# Designing a minibinder against an acyl-CoA thioesterase

A protein surface that combines an exposed β-strand, polar side chains and hydrophobic patches poses a problem of chemical matching. A binder must replace the hydrogen bonds that polar groups make with water while also fitting closely against the nonpolar ones. Here that surface belongs to an acyl-CoA thioesterase from Desulfobacteraceae. Every structure and binding outcome below is computed, and none is measured.

Target sequence, possibly one domain of the protein: MMIQTMKLIKRVNFEDCDPFSHLNNAQYLNYFLNAREEQLRTHKVLNIFEHSRKTGNSWAVISHDIRYMKPALLGEELEIWSRMLTFDTLRNLVEFVMVNPENGQLKAMMHTQFAYFSIRDAKPAKPDENLVRLFGEIALFPGTPLYSIKMEDRLKAVKQEILSES

Starting minibinder, 77 residues: SDEDALELAESVAMHAFRLFDEYGNDPIAVEIIKFDRDGNVVEVDIVLRFKSGDDEYSIYFNIEFNGDSARIRIYFQ

The binder's first helix runs past the target's Asn24, Leu29 and Asn30 toward Ile119, while its fourth strand pairs with the target strand spanning Ile62 to Ile66. Each variant is made from, and compared with, the incumbent, the best design so far. All changes are in the binder.

## 1. Asp68→Pro

Asp68→Pro is expected to reduce affinity sharply. This loop residue, just before the fourth strand, makes a backbone hydrogen bond with target Tyr68, and proline keeps it. The contacts therefore leave the loss unexplained, although proline's rigid ring may strain the loop.

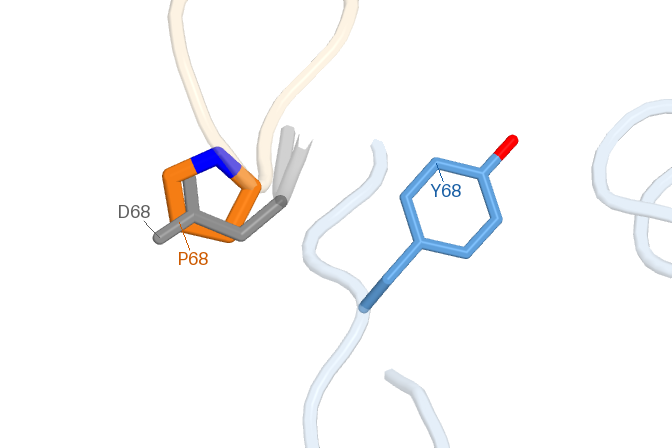
Asp68→Pro beside target Tyr68, with the old side chain in gray, the new one in orange and the target in blue. These views use one predicted model apiece and draw its polar contacts as dashes; only those that persist from model to model count as bonds in the text.

## 2. His15→Arg

His15→Arg is expected to enhance affinity, and the variant becomes the incumbent. From the first helix, histidine touches and hydrogen-bonds to target Asn30. Arginine retains a bond to Asn30, reaches on to bond with Asn34 and lies against Leu33. Its polar guanidinium tip and long aliphatic stem plausibly suit this mixture of amides and hydrocarbon. Binder Ala70 also gains side-chain contact with target Ile66.

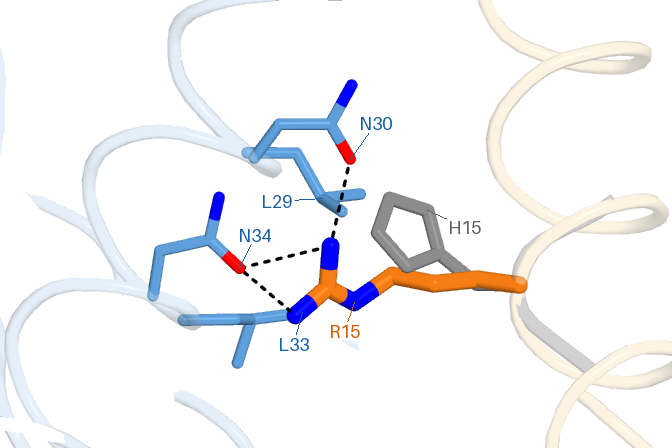
His15→Arg with target Leu29, Asn30, Leu33 and Asn34.

## 3. Arg15→Ala

With Arg15→Ala, the design is far less likely to bind, by the model. A methyl group cannot reach target Asn30, Leu33 or Asn34. Elsewhere, binder Ser11 loses its bond to Asn30, and Phe20 and Ala70 lose their packing against target Ile119 and Ile66, respectively. Arginine, which is retained, appears to help seat the whole binder.

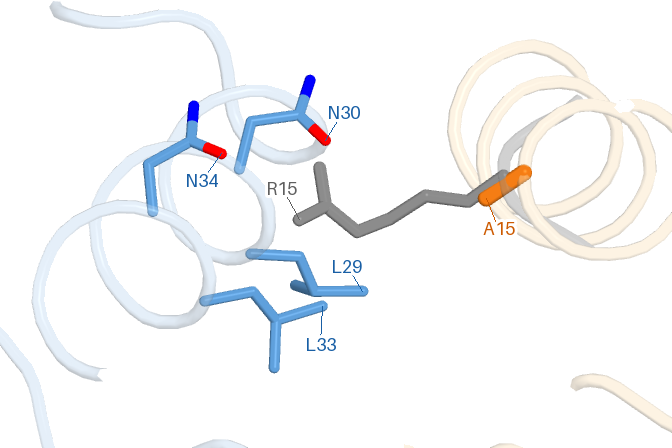
Arg15→Ala with target Leu29, Asn30, Leu33 and Asn34.

## 4. Leu8→Lys

A large drop in predicted affinity follows Leu8→Lys. Leucine, in the first helix, rests on target Ala26, whereas the lysine variant cannot be placed reliably on the target. The probable cost is that of bringing a charge into a nonpolar contact.

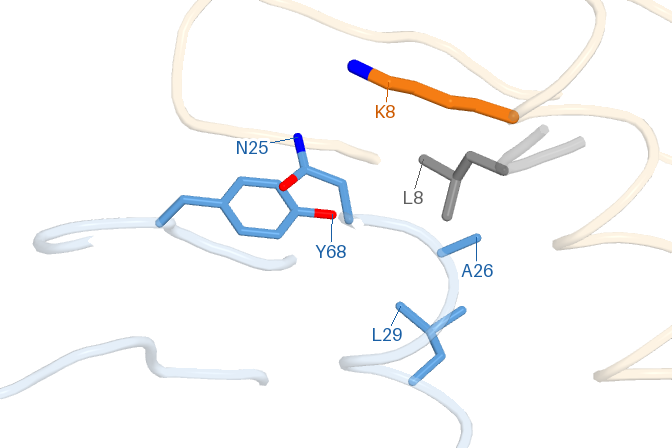
Leu8→Lys with target Asn25, Ala26, Leu29 and Tyr68.

## 5. Ser11→Ala + Val12→Leu + Tyr23→Gly + Ile74→Phe

Together, Ser11→Ala + Val12→Leu + Tyr23→Gly + Ile74→Phe are expected to reduce affinity greatly, and no dependable complex emerges. The helix gives up the serine hydroxyl that bonds to target Asn30 and the tyrosine ring that covers Ile119, while gaining bulk near Leu29. In the fourth strand, a larger ring replaces the isoleucine that fits against target Val61 and Ile62. No one change can be singled out.

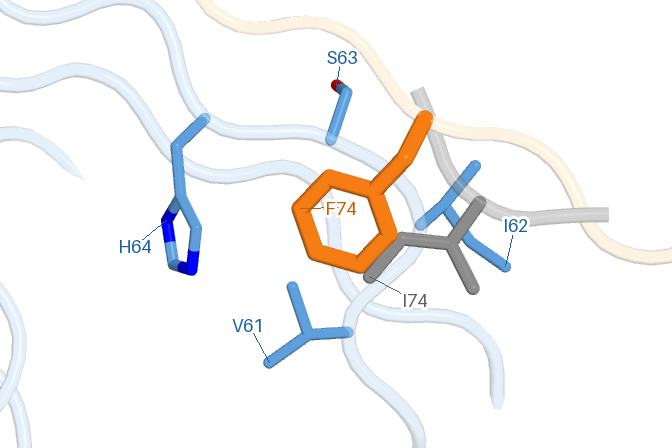
Ile74→Phe with target Val61, Ile62, Ser63 and His64.

## 6. Phe20→Arg

Phe20→Arg makes binding much less likely in the model. The helix phenylalanine sits against target Ile119 and Ala122, but arginine only grazes Ala122. Binder Leu19, Tyr57 and Ala70 also lose their packing against target Ile119, Ala122 and Ile66, respectively. This hydrophobic patch seems poorly suited to a charged group.

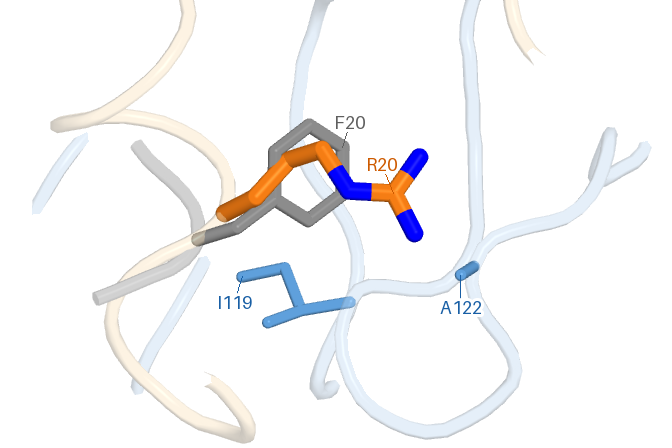
Phe20→Arg with target Ile119 and Ala122.

## 7. Arg15→Phe + Tyr57→Arg + Ile72→Leu + Ile74→Phe

Predicted affinity falls steeply with Arg15→Phe + Tyr57→Arg + Ile72→Leu + Ile74→Phe, and the binding geometry becomes uncertain. Phenylalanine cannot reproduce the bonds from Arg15 to target Asn30 and Asn34, and the third strand loses the ring that meets Ala122. Both isoleucines, which face target Val61, Ile62 and His64, give way to residues without the β-branching that favors strands. Any of these could contribute.

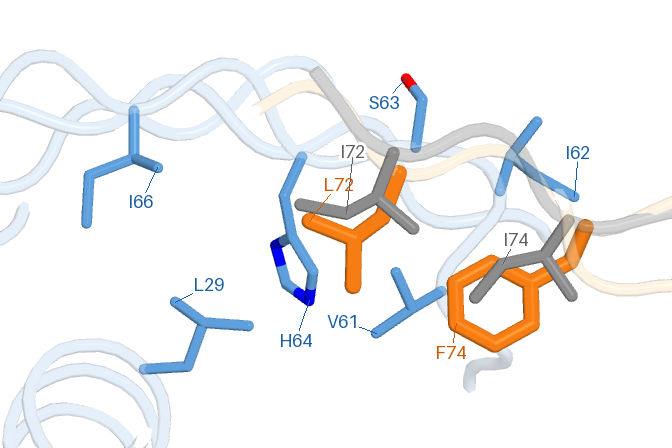
Ile72→Leu + Ile74→Phe with target Leu29, Val61 to His64, and Ile66.

## 8. Glu7→Thr + Ser11→Tyr + Gly67→Lys + Ala70→Asn

By the model, Glu7→Thr + Ser11→Tyr + Gly67→Lys + Ala70→Asn leaves the design far less likely to bind, with no trustworthy placement. Glu7 and Ser11 supply the helix's bonds to target Asn24 and Asn30, which a shorter threonine and a bulky tyrosine may fail to make. Lysine restricts a loop glycine near target Tyr68, and asparagine brings a polar group toward Ile66. These effects cannot be separated.

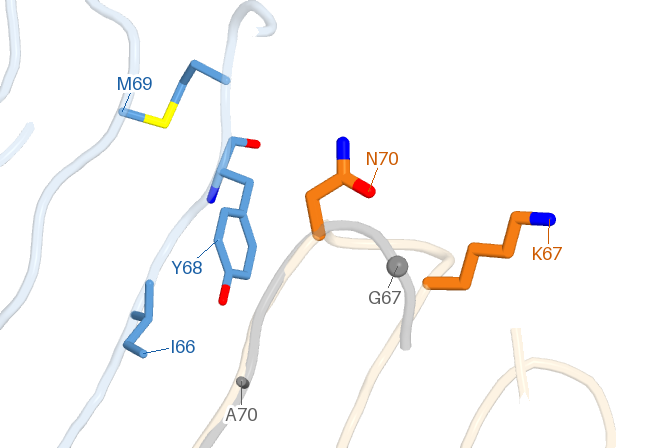
Ala70→Asn + Gly67→Lys, laid onto the incumbent's pose, with target Ile66, Tyr68 and Met69.

## 9. Asp68→Ile

Asp68→Ile is expected to reduce affinity by a wide margin, leaving the binder's position unresolved. Aspartate's contact with target Tyr68 runs through the backbone, so it offers no direct explanation. Since proline also fares badly, aspartate may be supporting a turn shape that neither replacement readily adopts.

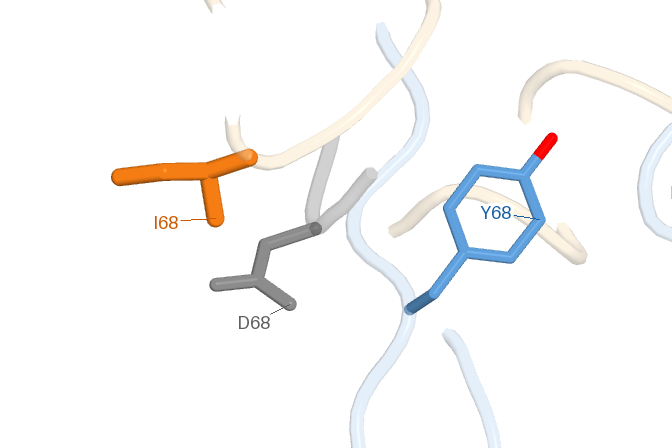
Asp68→Ile, laid onto the incumbent's pose, beside target Tyr68.

## 10. Tyr23→His + Val42→Thr + Tyr57→Arg + Arg71→Lys

For Tyr23→His + Val42→Thr + Tyr57→Arg + Arg71→Lys, the expectation is much lower affinity. Histidine preserves contact with target Ile119, and position 42, in the second strand, has no lasting contact before or after. Arg57 trades tyrosine's packing on target Ala122 for a potentially repulsive approach to Lys123. In the fourth strand, Lys71 touches target Asp65 without arginine's salt bridge and remains near the positive Arg67. Binder Ala70 also loses its packing against target Ile66. The new charge clash is a plausible culprit, but it is not tested alone.

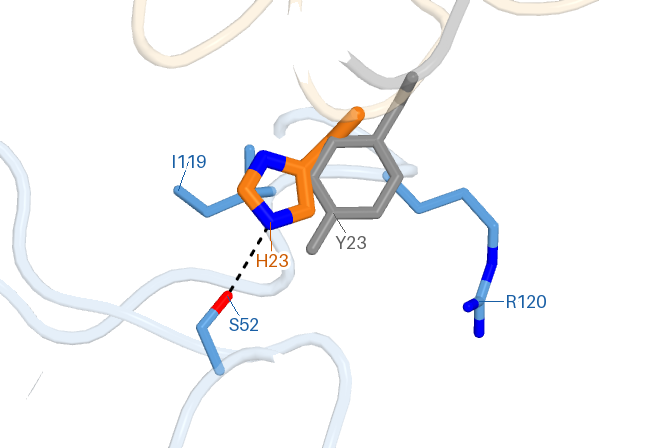
Tyr23→His with target Ser52, Ile119 and Arg120.

## 11. Phe20→Leu + Tyr57→Phe + Gly67→Pro + Ser69→Asp

The set Phe20→Leu + Tyr57→Phe + Gly67→Pro + Ser69→Asp greatly lowers predicted affinity and yields no credible arrangement. The first pair keeps hydrophobic groups facing target Ile119 and Ala122, but removes a ring and a hydroxyl. Proline stiffens the loop before the fourth strand. Aspartate might be expected to attract target Arg67, which Ser69 touches, but any such benefit fails to rescue the combination.

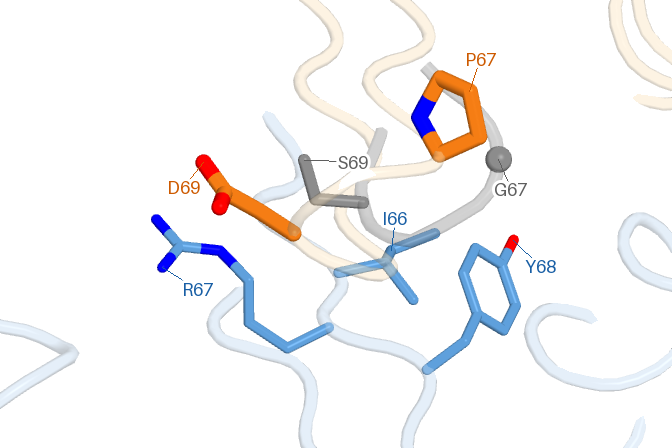
Ser69→Asp + Gly67→Pro, laid onto the incumbent's pose, with target Ile66, Arg67 and Tyr68.

## 12. Tyr23→His + Asn25→Phe + Arg71→Lys + Ile72→Val

With Tyr23→His + Asn25→Phe + Arg71→Lys + Ile72→Val, the design is more likely to bind, by the model, and all four changes enter the incumbent. Binder Asn25, in the loop after the helix, has no persistent target contact, whereas phenylalanine lies against target Ile119, Arg120 and Ala122. His23 stays on Ile119 and adds a hydrogen bond to target Ser52. Val72 preserves both the backbone bond and the packing with target His64. Against these gains, Lys71 again forfeits the salt bridge to target Asp65, and binder Phe20 loses contact with Ala122.

His23 and Lys71 also occur in variant 10, so their presence alone does not decide the outcome. The added hydrophobic coverage from Phe25 is an attractive explanation, although no variant isolates it.

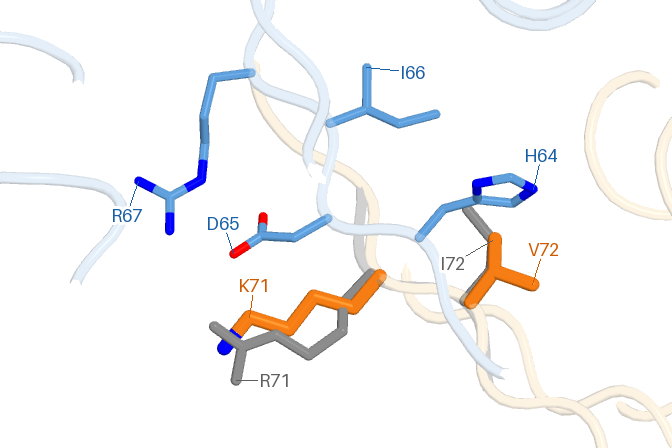
Ile72→Val + Arg71→Lys with target His64, Asp65, Ile66 and Arg67.

## 13. Asp4→Tyr + Ser11→His + Val12→His + Phe20→Met

A severe loss of affinity is predicted for Asp4→Tyr + Ser11→His + Val12→His + Phe20→Met, and no convincing complex forms. All four lie in the first helix. Rings replace smaller residues that bond to target Asn30 or brush Asn25, Leu29 and His64, while flexible methionine replaces the ring against Phe117 and Ile119. Crowding and poorer packing are both possible.

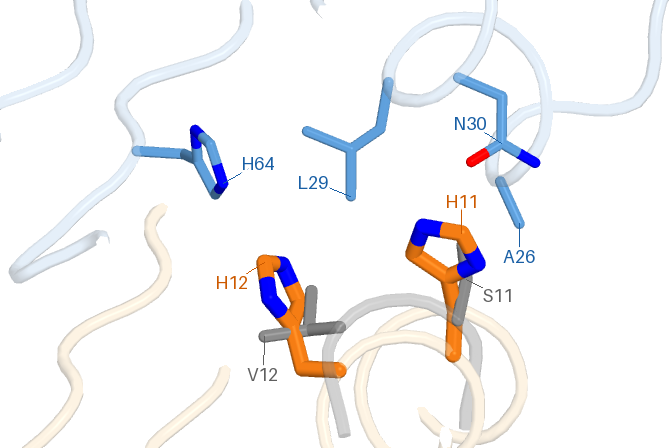
Ser11→His + Val12→His with target Ala26, Leu29, Asn30 and His64.

## 14. Ser11→Tyr + Ala70→Met + Arg73→Ile + Ile74→Tyr

Ser11→Tyr + Ala70→Met + Arg73→Ile + Ile74→Tyr is expected to reduce affinity drastically, and the model cannot settle on a binding mode. Larger side chains replace those fitted against target Asn30, Ile66, Val61 and Ile62, while isoleucine replaces an arginine that only skims the target strand. The extra bulk may hold the paired strands apart, though the individual contributions are unknown.

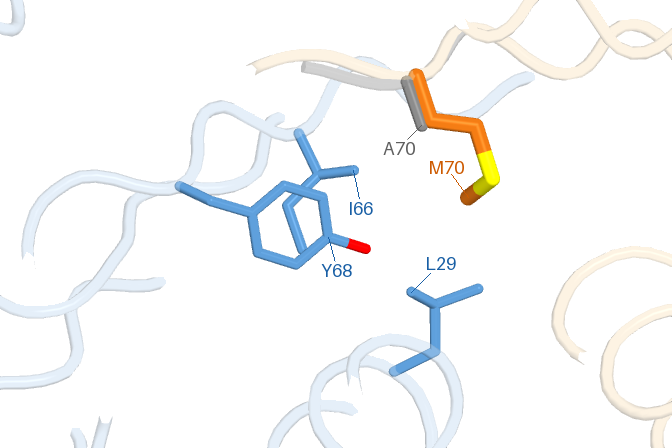
Ala70→Met with target Leu29, Ile66 and Tyr68.

## 15. Phe76→Tyr

Phe76→Tyr is expected to enhance affinity, giving a new incumbent. At the end of the fourth strand, phenylalanine nestles against target Ala60, Ile62 and Phe117. Tyrosine keeps these contacts, adds packing against Val61 and hydrogen-bonds to that residue's backbone. The likely advantage is a hydroxyl that finds a partner without sacrificing the ring's fit.

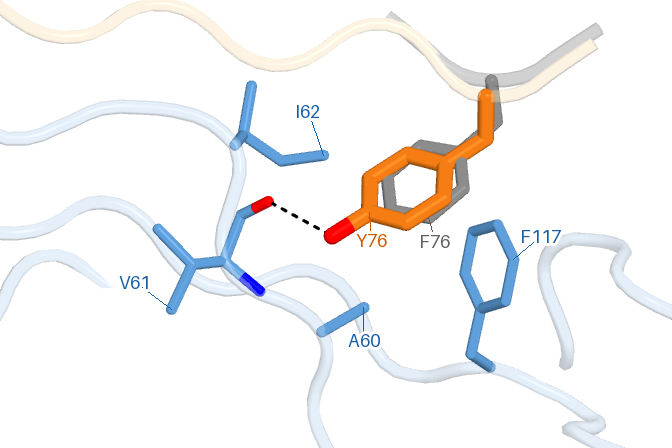
Phe76→Tyr with target Ala60, Val61, Ile62 and Phe117.

## The final design

Variant 15 is the best overall, carrying His15→Arg + Tyr23→His + Asn25→Phe + Arg71→Lys + Ile72→Val + Phe76→Tyr. By the model, it is far more likely to bind than the starting design, and its interface is predicted with confidence.

Final sequence: SDEDALELAESVAMRAFRLFDEHGFDPIAVEIIKFDRDGNVVEVDIVLRFKSGDDEYSIYFNIEFNGDSAKVRIYYQ

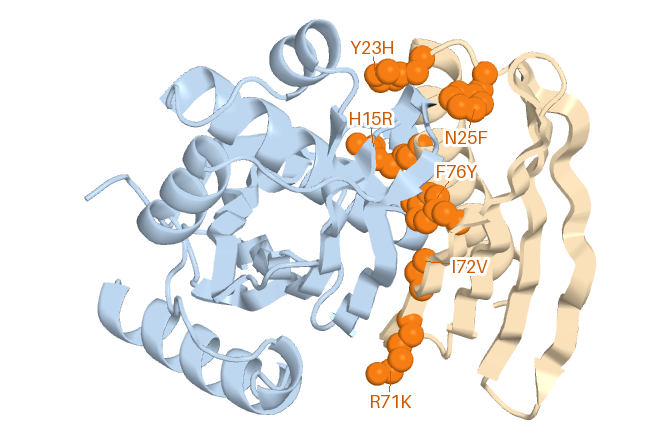
The final complex, with the target in pale blue, the binder in pale orange and the side chains that differ from the start as orange spheres.

## What this target wants from a binder

Along the helix, the predictions favor a long hydrogen-bond donor, Arg15, spanning target Asn30, Leu33 and Asn34, and a nonpolar Leu8 against Ala26 and Leu29. Glu7 and Ser11 supply further bonds to target Asn24 and Asn30. Around target Ile119 and Ala122, the favored design offers a largely hydrophobic cluster of Leu19, Phe20, Phe25 and Tyr57, with His23 bonding to target Ser52.

Along the target strand, the predictions favor backbone pairing through a small Ala70 and the β-branched Val72 and Ile74. Asp68 precedes this stretch, and Tyr76 closes it by combining aromatic packing with a bond to the target Val61 backbone.

The single changes argue against positive charge at binder positions 8 and 20, truncation at 15, and proline or isoleucine at 68. More tentatively, because the evidence comes from combined changes, the predictions disfavor added bulk at 11, 12, 70 and 74, replacement of Gly67, and a positive charge at 57 beside target Lys123.